Target, cyclic AMP receptor protein from Gammaproteobacteria: MTLPGRIAQTLLNLAKQPDAMTHPDGMQIKITRQEIGQIVGCSRETVGRILKMLEDQNLISAHGKTIVVYGTR

Starting antibody Fv, numbered sequentially along its heavy (H:) and light (L:) chains: VH: EVQLQQSGPELEKPGASVKISCKASGYTLDTDSFNWVKQSNGKSLEWIGNILPVVGFSSYNQKFKGRATLTVDKSSSTAYMQLKSLTSEDSAVYYCARKSSSSTAFAYWGQGTTLTVSS VL: DIQMTQSPASLSASVGETVTITCRASKNIDDRLAWYQQKQGKSPQLLVYNADNLAEGVPSRFSGSGSGTQFSLKINSLQPEDFGSYYCQHLYKPPLTFGGGTKLEIK

Structure prediction before any mutation:
């Protein structure tokens, strides 16, 4: 699986966890770019670029460490 | 160049189901979502939903949730939209669409698939 | 959901005239607004993305403007090939709703 795919899958898995919060547009999770990078094995800067790609595809909204994953509720 | 080729016209009866395909060719990424759009009466455009091929995750316009199902076959770069419990209000042209790498909007559109639902 | 109110619903103009089509969002969408042209019997074609960026190959007589909730598409020096329908769409967050469309007829 490609690096963008691994990041997308990581966000979906986190959105399914018990500590994810409901949001009007989906599920809300809290995770930093550094933490994502540690999980998938890339730099914080690379995570930031890929999160923007996923935002531009209308999959997520990312503000600071708060990420809303659309369509997960 | 990205091209989206949709399956041909469909004629169905009320209560039936239909499945429309959209095959992508050219340079595409499995992180680029497929989007589906309904056009009624040659005028009204409605976004149905999207699906992300790399993980098969989808979101839906609430108006279509429960009746529309979006799927993707990554190996063939083909997206599908299934619509169940058809009524005459489902008669429309259905498009698939994708964004380009340089725009945040739908730069690539399929040719459209006409669905006619009549008794 | 964010509603897109597009006006006018129809418009007639002569070749060489300048026309403006407007689109209003019910909530702030920043600059996440696209314009499409659809000729009869054809798929929509992207004209403008992010409110004011022309898509590749689009003639410079087209221009988009606006941000927040008010947006416009301007067509200078109308040509015969410009007749058809025009739609706005927001791409701020799902659902990605369209305006009701504007049918442009050339006198």
């Amino acid at each position: 699986m490609t690096l963008p795919g691994r990041i997308a899958q990581t966000l979906l898995n986190l959105a399914k966890q018990p500590d994810a919060m409901t949001h009007p547009d989906g599920m809300q999770i809290k995770i930093t770019r550094q933490e994502i990078g540690q999980i998938v094995g890339c730099s914080r800067e690379t995570v930031g670029r890929i999160l923007k790609m996923l935002e531009d595809q209308n999959l997520i909204s990312a503000h600071g460490k708060t990420i809303v994953v659309y369509g997960t509720r | 160049e990205v091209q989206l080729q949709q399956s041909g016209p469909e004629l169905e009866k009320p209560g039936a189901s239909v499945k429309i395909s959209c095959k992508a060719s050219g340079y595409t990424l499995d992180t680029d979502s497929f989007n589906w759009v309904k056009q009624s009466n040659g005028k009204s455009l409605e976004w149905i939903g999207n699906i992300l091929p790399v993980v098969g995750f989808s979101s839906y316009n609430q108006k279509f949730k429960g009746r529309a199902t979006l799927t993707v076959d990554k190996s063939s770069s083909t997206a599908y939209m299934q619509l169940k419990s058809l009524t005459s209000e489902d008669s429309a042209v259905y498009y698939c669409a994708r964004k380009s790498s340089s725009s945040t909007a739908f730069a690539y559109w399929g040719q459209g698939t006409t669905l006619t639902v009549s008794s | 959901d964010i509603q897109m109110t597009q006006s006018p619903a129809s418009l007639s103009a002569s070749v060489g005239e300048t026309v403006t089509i407007t689109c209003r969002a019910s909530k702030n969408i920043d600059d996440r607004l696209a314009w499409y042209q659809q000729k009869q019997g054809k798929s929509p074609q992207l004209l403008v993305y992010n409110a004011d960026n022309l898509a590749e190959g689009v003639p410079s007589r087209f221009s988009g403007s606006g941000s927040g909730t008010q947006f416009s598409l301007k067509i200078n020096s109308l040509q015969p090939e410009d007749f058809g329908s025009y739609y706005c769409q927001h791409l701020y967050k799902p659902p990605l709703t369209f305006g009701g469309g504007t049918k442009l007829e050339i006198k």

All structures and binding effects here come from prediction, not measurement.

## Mutant 1: H:S33R

H:S33, in CDR-H1, hydrogen-bonds to target Q57 (target residues carry no prefix). Given H:S33R, the mutant is expected to bind far more weakly than the starting design, which remains the current lead. No reliable pose emerges. A long, charged side chain may be hard to accommodate against Q57.

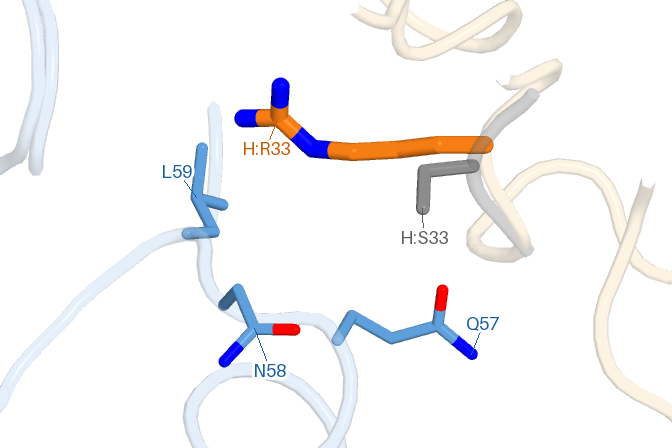
H:S33R near Q57, N58 and L59, with the old side chain gray, the new one orange and target residues blue. Dashes in these pictures mark polar contacts in a single prediction; the discussion ignores those that don't recur across predictions.

## Mutant 2: H:S33H/L:R32H

H:S33 bonds to Q57, while L:R32 in CDR-L1 only grazes D56. Predicted binding, given both replacements, stays level. H:H33 still hydrogen-bonds to Q57 and lies against Q57 and L59, while L:H32 makes no lasting contact. Position H:33 evidently has room for a larger, mostly neutral residue.

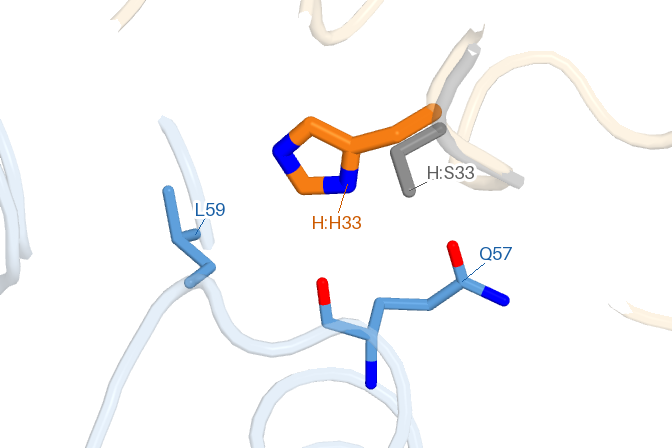
H:S33H with target Q57 and L59.

## Mutant 3: H:V54L

H:V54, in CDR-H2, rests on helical G5. The predicted effect of H:V54L on binding is neutral. Leucine reaches P4 as well, but H:T31 loses P4, H:V55 loses Q9 and H:F57 loses Y70, so gains and losses may cancel.

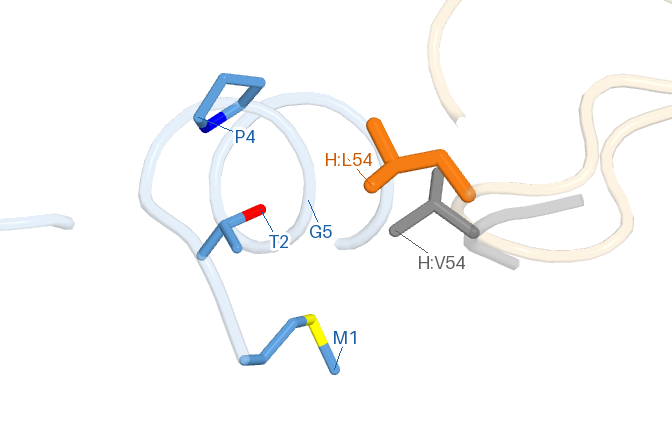
H:V54L with target T2, P4 and G5.

## Mutant 4: L:K93Y

L:K93, in CDR-L3, lies against D25 and forms a salt bridge with it. With L:K93Y in place, the model underperforms the current lead. Tyrosine settles on Y70 instead, which apparently cannot make up for the lost charge pair.

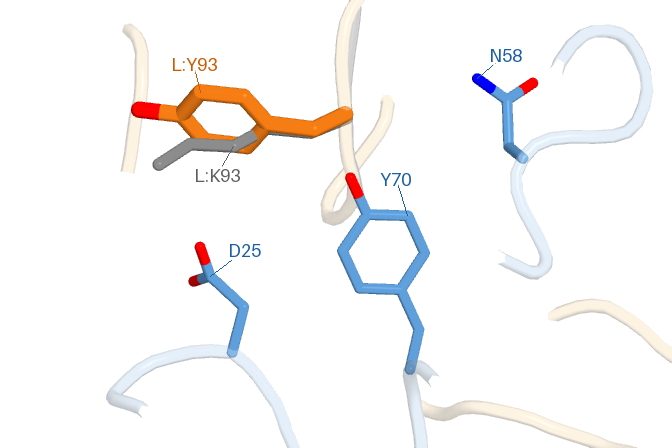
L:K93Y with target D25, N58 and Y70.

## Mutant 5: L:K93V

The same lysine, the partner of D25, becomes valine. The mutant is expected to fall short of the current lead in binding. Valine also contacts Y70 and leaves D25 unpaired. A similar cost from such different side chains points to the salt bridge.

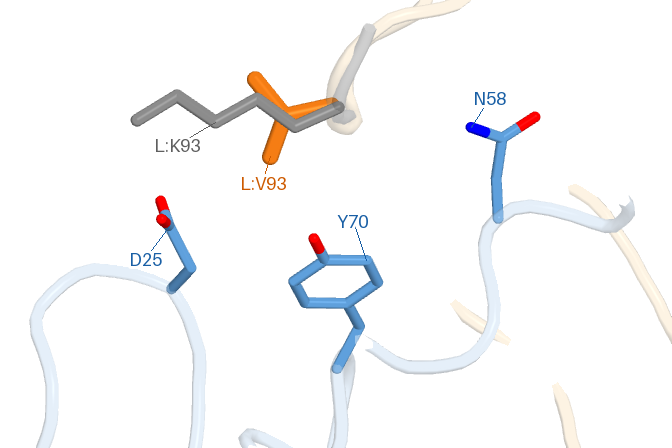
L:K93V with target D25, N58 and Y70.

## Mutant 6: H:V54H/H:F57D

H:V54 touches G5, and H:F57 in CDR-H2 spans L12, L59, Y70, G71 and T72. Predicted binding, given this pair, drops steeply, and the pose is uncertain. Putting a short, charged aspartate on a largely nonpolar patch is a plausible cause, but H:V54H may contribute too.

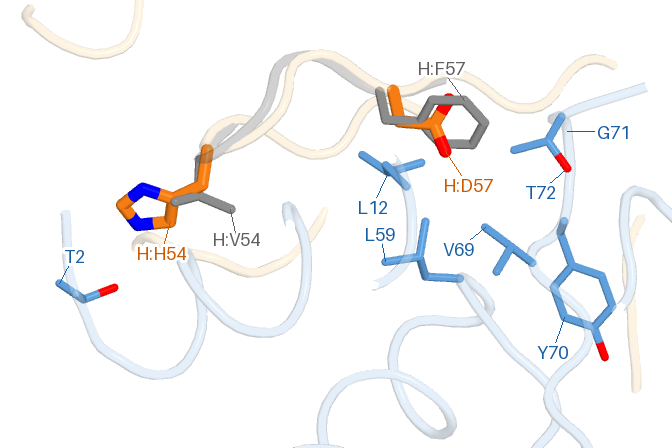
H:V54H/H:F57D laid onto the earlier design's pose, with target T2, L12, L59 and Y70 to T72.

## Mutant 7: H:V55K

H:V55, in CDR-H2, sits against helical A8, Q9 and L12. H:V55K has essentially no computed effect on binding. Lysine only brushes Q9 and L12, and H:F57 loses Y70 to T72. New hydrogen bonds, from H:D30 to T2 and from H:N50 to the N58 backbone, may compensate.

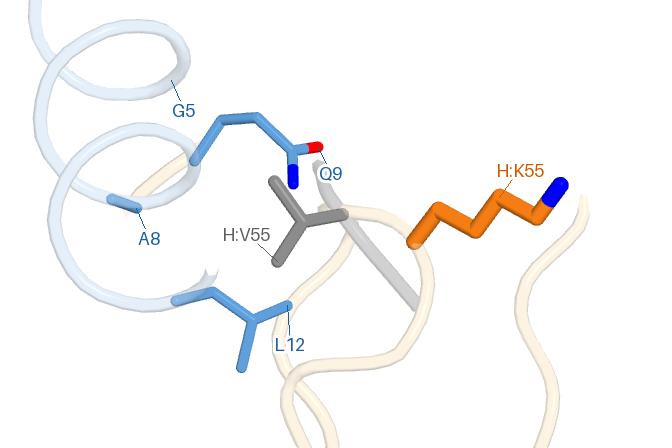
H:V55K with target A8, Q9 and L12.

## Mutant 8: L:L96M

L:L96, in CDR-L3, packs against N58. With L:L96M in place, the binder is predicted to match the current lead. Methionine keeps the contact, probably because it is similarly nonpolar and long enough to reach.

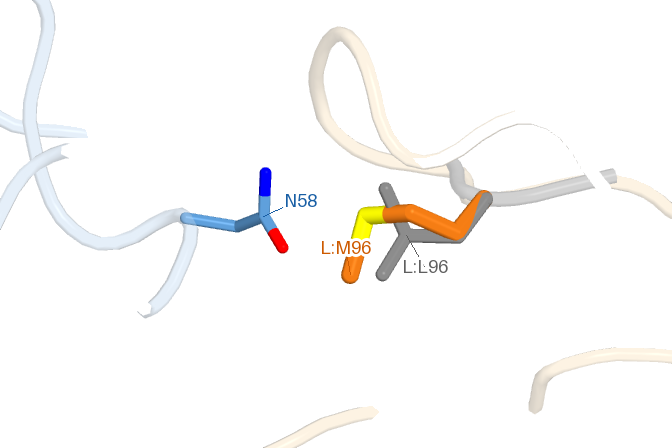
L:L96M with target N58.

## Mutant 9: L:L96V

The same leucine against N58 becomes valine. The mutant is expected to bind less well than the current lead. Valine hardly reaches N58, suggesting that this position needs length as well as hydrophobicity.

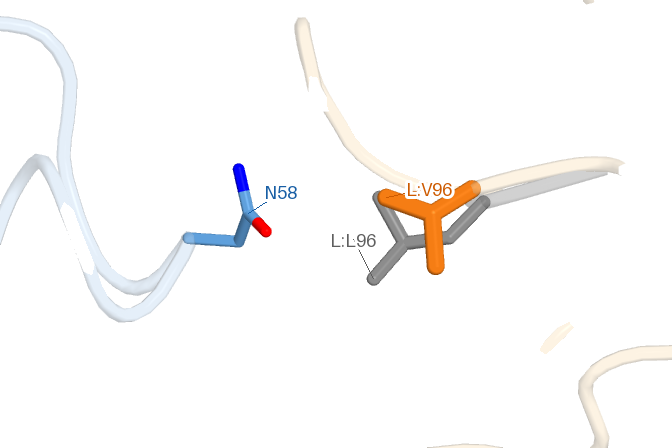
L:L96V with target N58.

## Mutant 10: H:V55P

H:V55 covers A8, Q9 and L12. Modelled binding, given H:V55P, holds steady. Proline keeps A8 and Q9, while its CDR-H2 neighbors lose G5, G71 and T72. H:N50 gains bonds to the Q57 and N58 backbone, so a small rearrangement again seems to absorb the change.

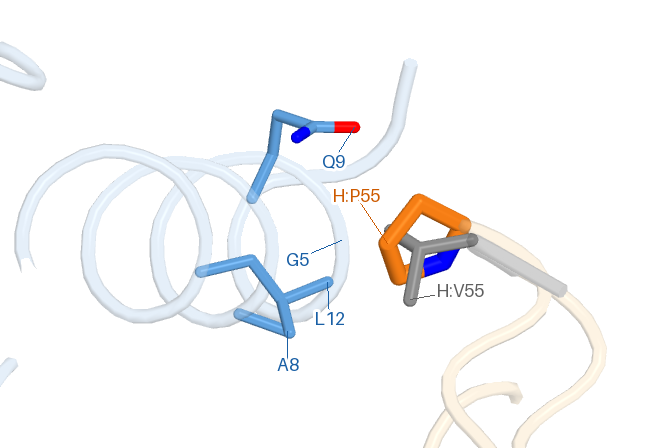
H:V55P with target A8, Q9 and L12.

## Mutant 11: H:V54I/L:Y92I

H:V54 rests on G5, and L:Y92 in CDR-L3 skims N58 and Y70. The pair is predicted to be favorable for binding, and this mutant becomes the current lead. H:I54 covers P4 and G5, while L:I92 stays peripheral. Leucine at H:54 made the same contacts without benefit, so contacts alone do not explain the gain, and neither replacement can be credited separately.

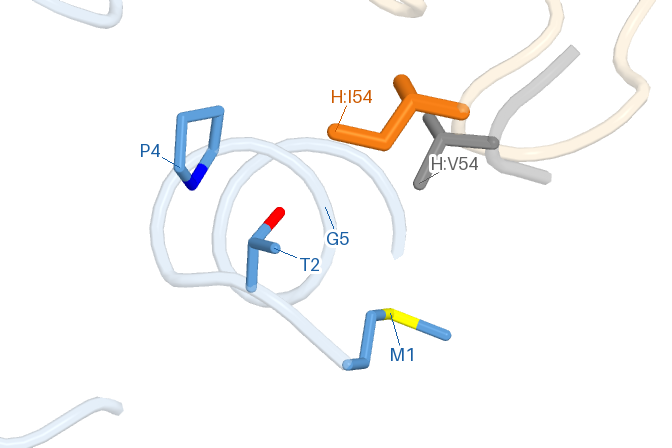
H:V54I with target T2, P4 and G5.

## Mutant 12: H:D30E

H:D30, in CDR-H1, has no stable target contact in the current lead. With H:D30E in place, the binder is predicted to perform about as well. Glutamate just reaches T2, and keeping the same charge at the rim probably changes little.

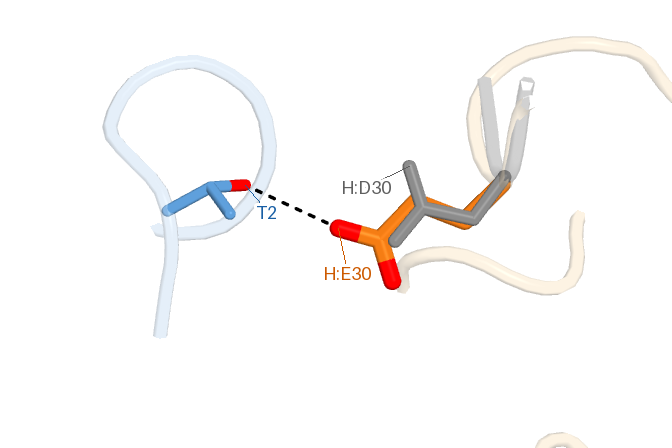
H:D30E with target T2.

## Mutant 13: H:K99I

H:K99, in CDR-H3, hydrogen-bonds to N58 and the D56 backbone, and engages Q57 through packing and a backbone hydrogen bond. Given H:K99I, the mutant is expected to equal the current lead in binding. Isoleucine retains only the Q57 interactions. A new bond from H:N50 to the N58 backbone may offset the loss.

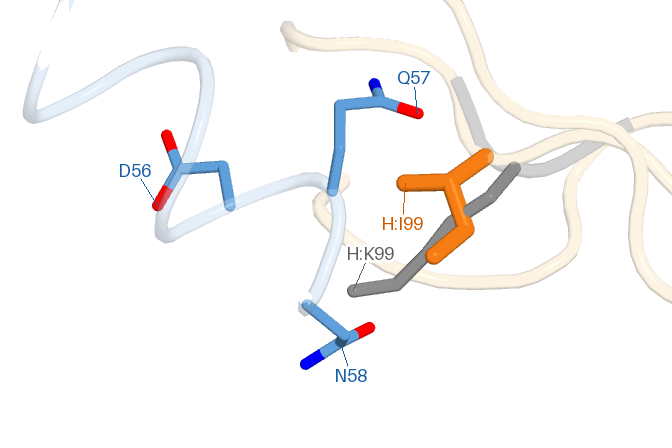
H:K99I with target D56, Q57 and N58.

## Mutant 14: H:S33D/L:R32F

H:S33 bonds to Q57, and L:R32 has no persistent contact in the current lead. Computed binding, given both replacements, falls sharply, leaving no trustworthy pose. Since arginine at H:33 also fared badly while histidine was tolerated, charge may be unwelcome there, though L:R32F could share responsibility.

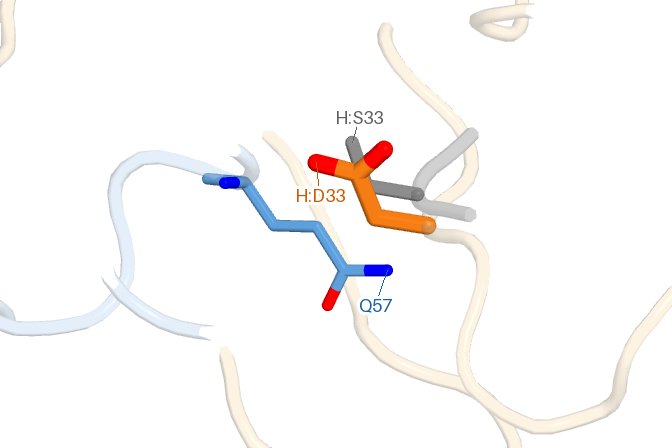
H:S33D with target Q57.

## Mutant 15: H:T31L/H:S101R

H:T31 in CDR-H1 contacts M53, and H:S101 in CDR-H3 lightly touches Q57. The combination is predicted to be unfavorable for binding. H:L31 spreads over P4, M53 and L54, and H:R101 finds no stable partner. H:D32 loses its hydrogen bond to Q57 and H:I54 loses P4. These losses may outweigh the added packing, but either replacement could be the cause.

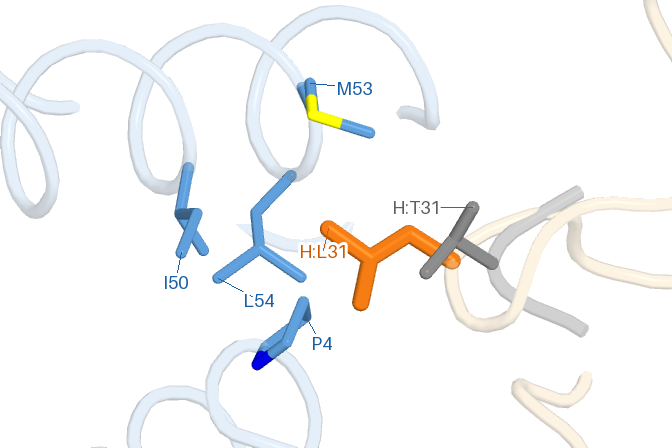
H:T31L with target P4, I50, M53 and L54.

## Mutant 16: H:F57H

In the current lead, H:F57 lies across L12, L59, G71 and T72. With H:F57H in place, the binder is predicted to outbind that design, and it becomes the current lead. Histidine keeps L12, L59 and G71 and adds a hydrogen bond to the Y70 backbone, while framework H:K65 regains a bond to the R73 backbone. A polar ring likely suits a spot where nonpolar side chains adjoin an accessible loop backbone.

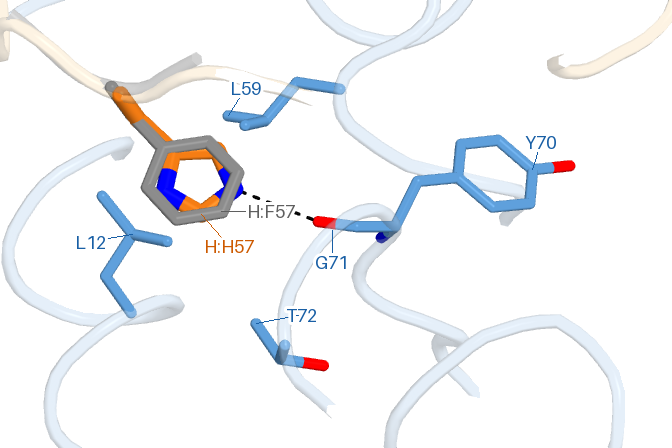
H:F57H with target L12, L59, Y70, G71 and T72.

## Mutant 17: H:S58G/H:T104L

H:S58 in CDR-H2 grazes G71, and H:T104 in CDR-H3 sits against D56. Given both replacements, the mutant is expected to bind about as well as the current lead, which is retained. Both positions keep their partners, and H:H57 gains a bond to the G71 backbone without evident benefit. Extra nonpolar bulk probably has little to offer beside acidic D56.

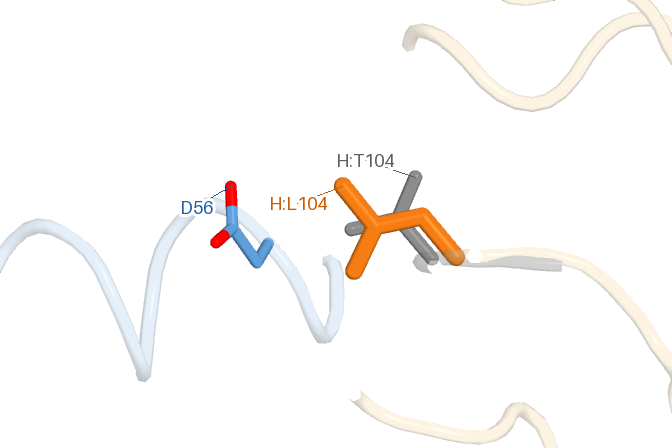
H:T104L with target D56.

## Final design

The best design carries H:V54I/H:F57H/L:Y92I. It is predicted to bind far better than the starting Fv, with a confidently modelled interface.

Final sequence: VH: EVQLQQSGPELEKPGASVKISCKASGYTLDTDSFNWVKQSNGKSLEWIGNILPIVGHSSYNQKFKGRATLTVDKSSSTAYMQLKSLTSEDSAVYYCARKSSSSTAFAYWGQGTTLTVSS VL: DIQMTQSPASLSASVGETVTITCRASKNIDDRLAWYQQKQGKSPQLLVYNADNLAEGVPSRFSGSGSGTQFSLKINSLQPEDFGSYYCQHLIKPPLTFGGGTKLEIK

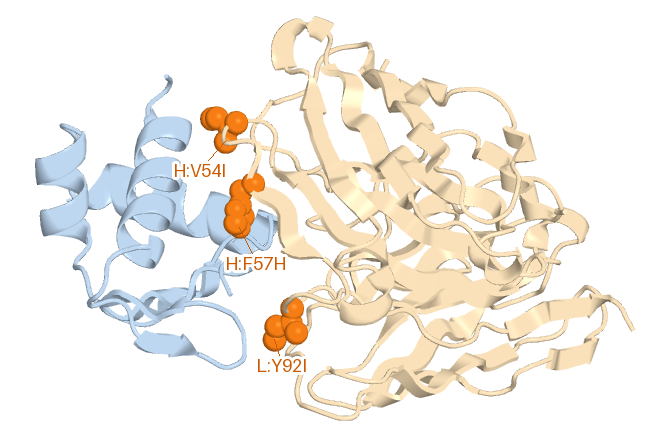
The final complex, with the target pale blue, the binder pale orange and side chains that differ from the start as orange spheres.

## What this target wants

The predictions favor a network of hydrogen bonds around target Q57 and N58, supplied by H:D32, H:S33, H:K99 and the L:L91 backbone. H:33 appears to suit an uncharged polar residue, whereas the lysine at H:99 is replaceable. Packing against N58 calls for leucine or methionine at L:96, and D25 is best met by a positive partner, lysine at L:93.

CDR-H2 covers the more nonpolar surface. There the predictions favor histidine at H:57, a ring that both packs against L12 and L59 and bonds to the Y70 backbone. Isoleucine at H:54, over P4 and G5, is favored together with isoleucine at L:92, while H:55 is permissive.

The models argue against charge at H:33, a short side chain at L:96 and giving up the D25 salt bridge. Aspartate at H:57 and the H:T31L/H:S101R pair also look risky, though their individual effects are unresolved.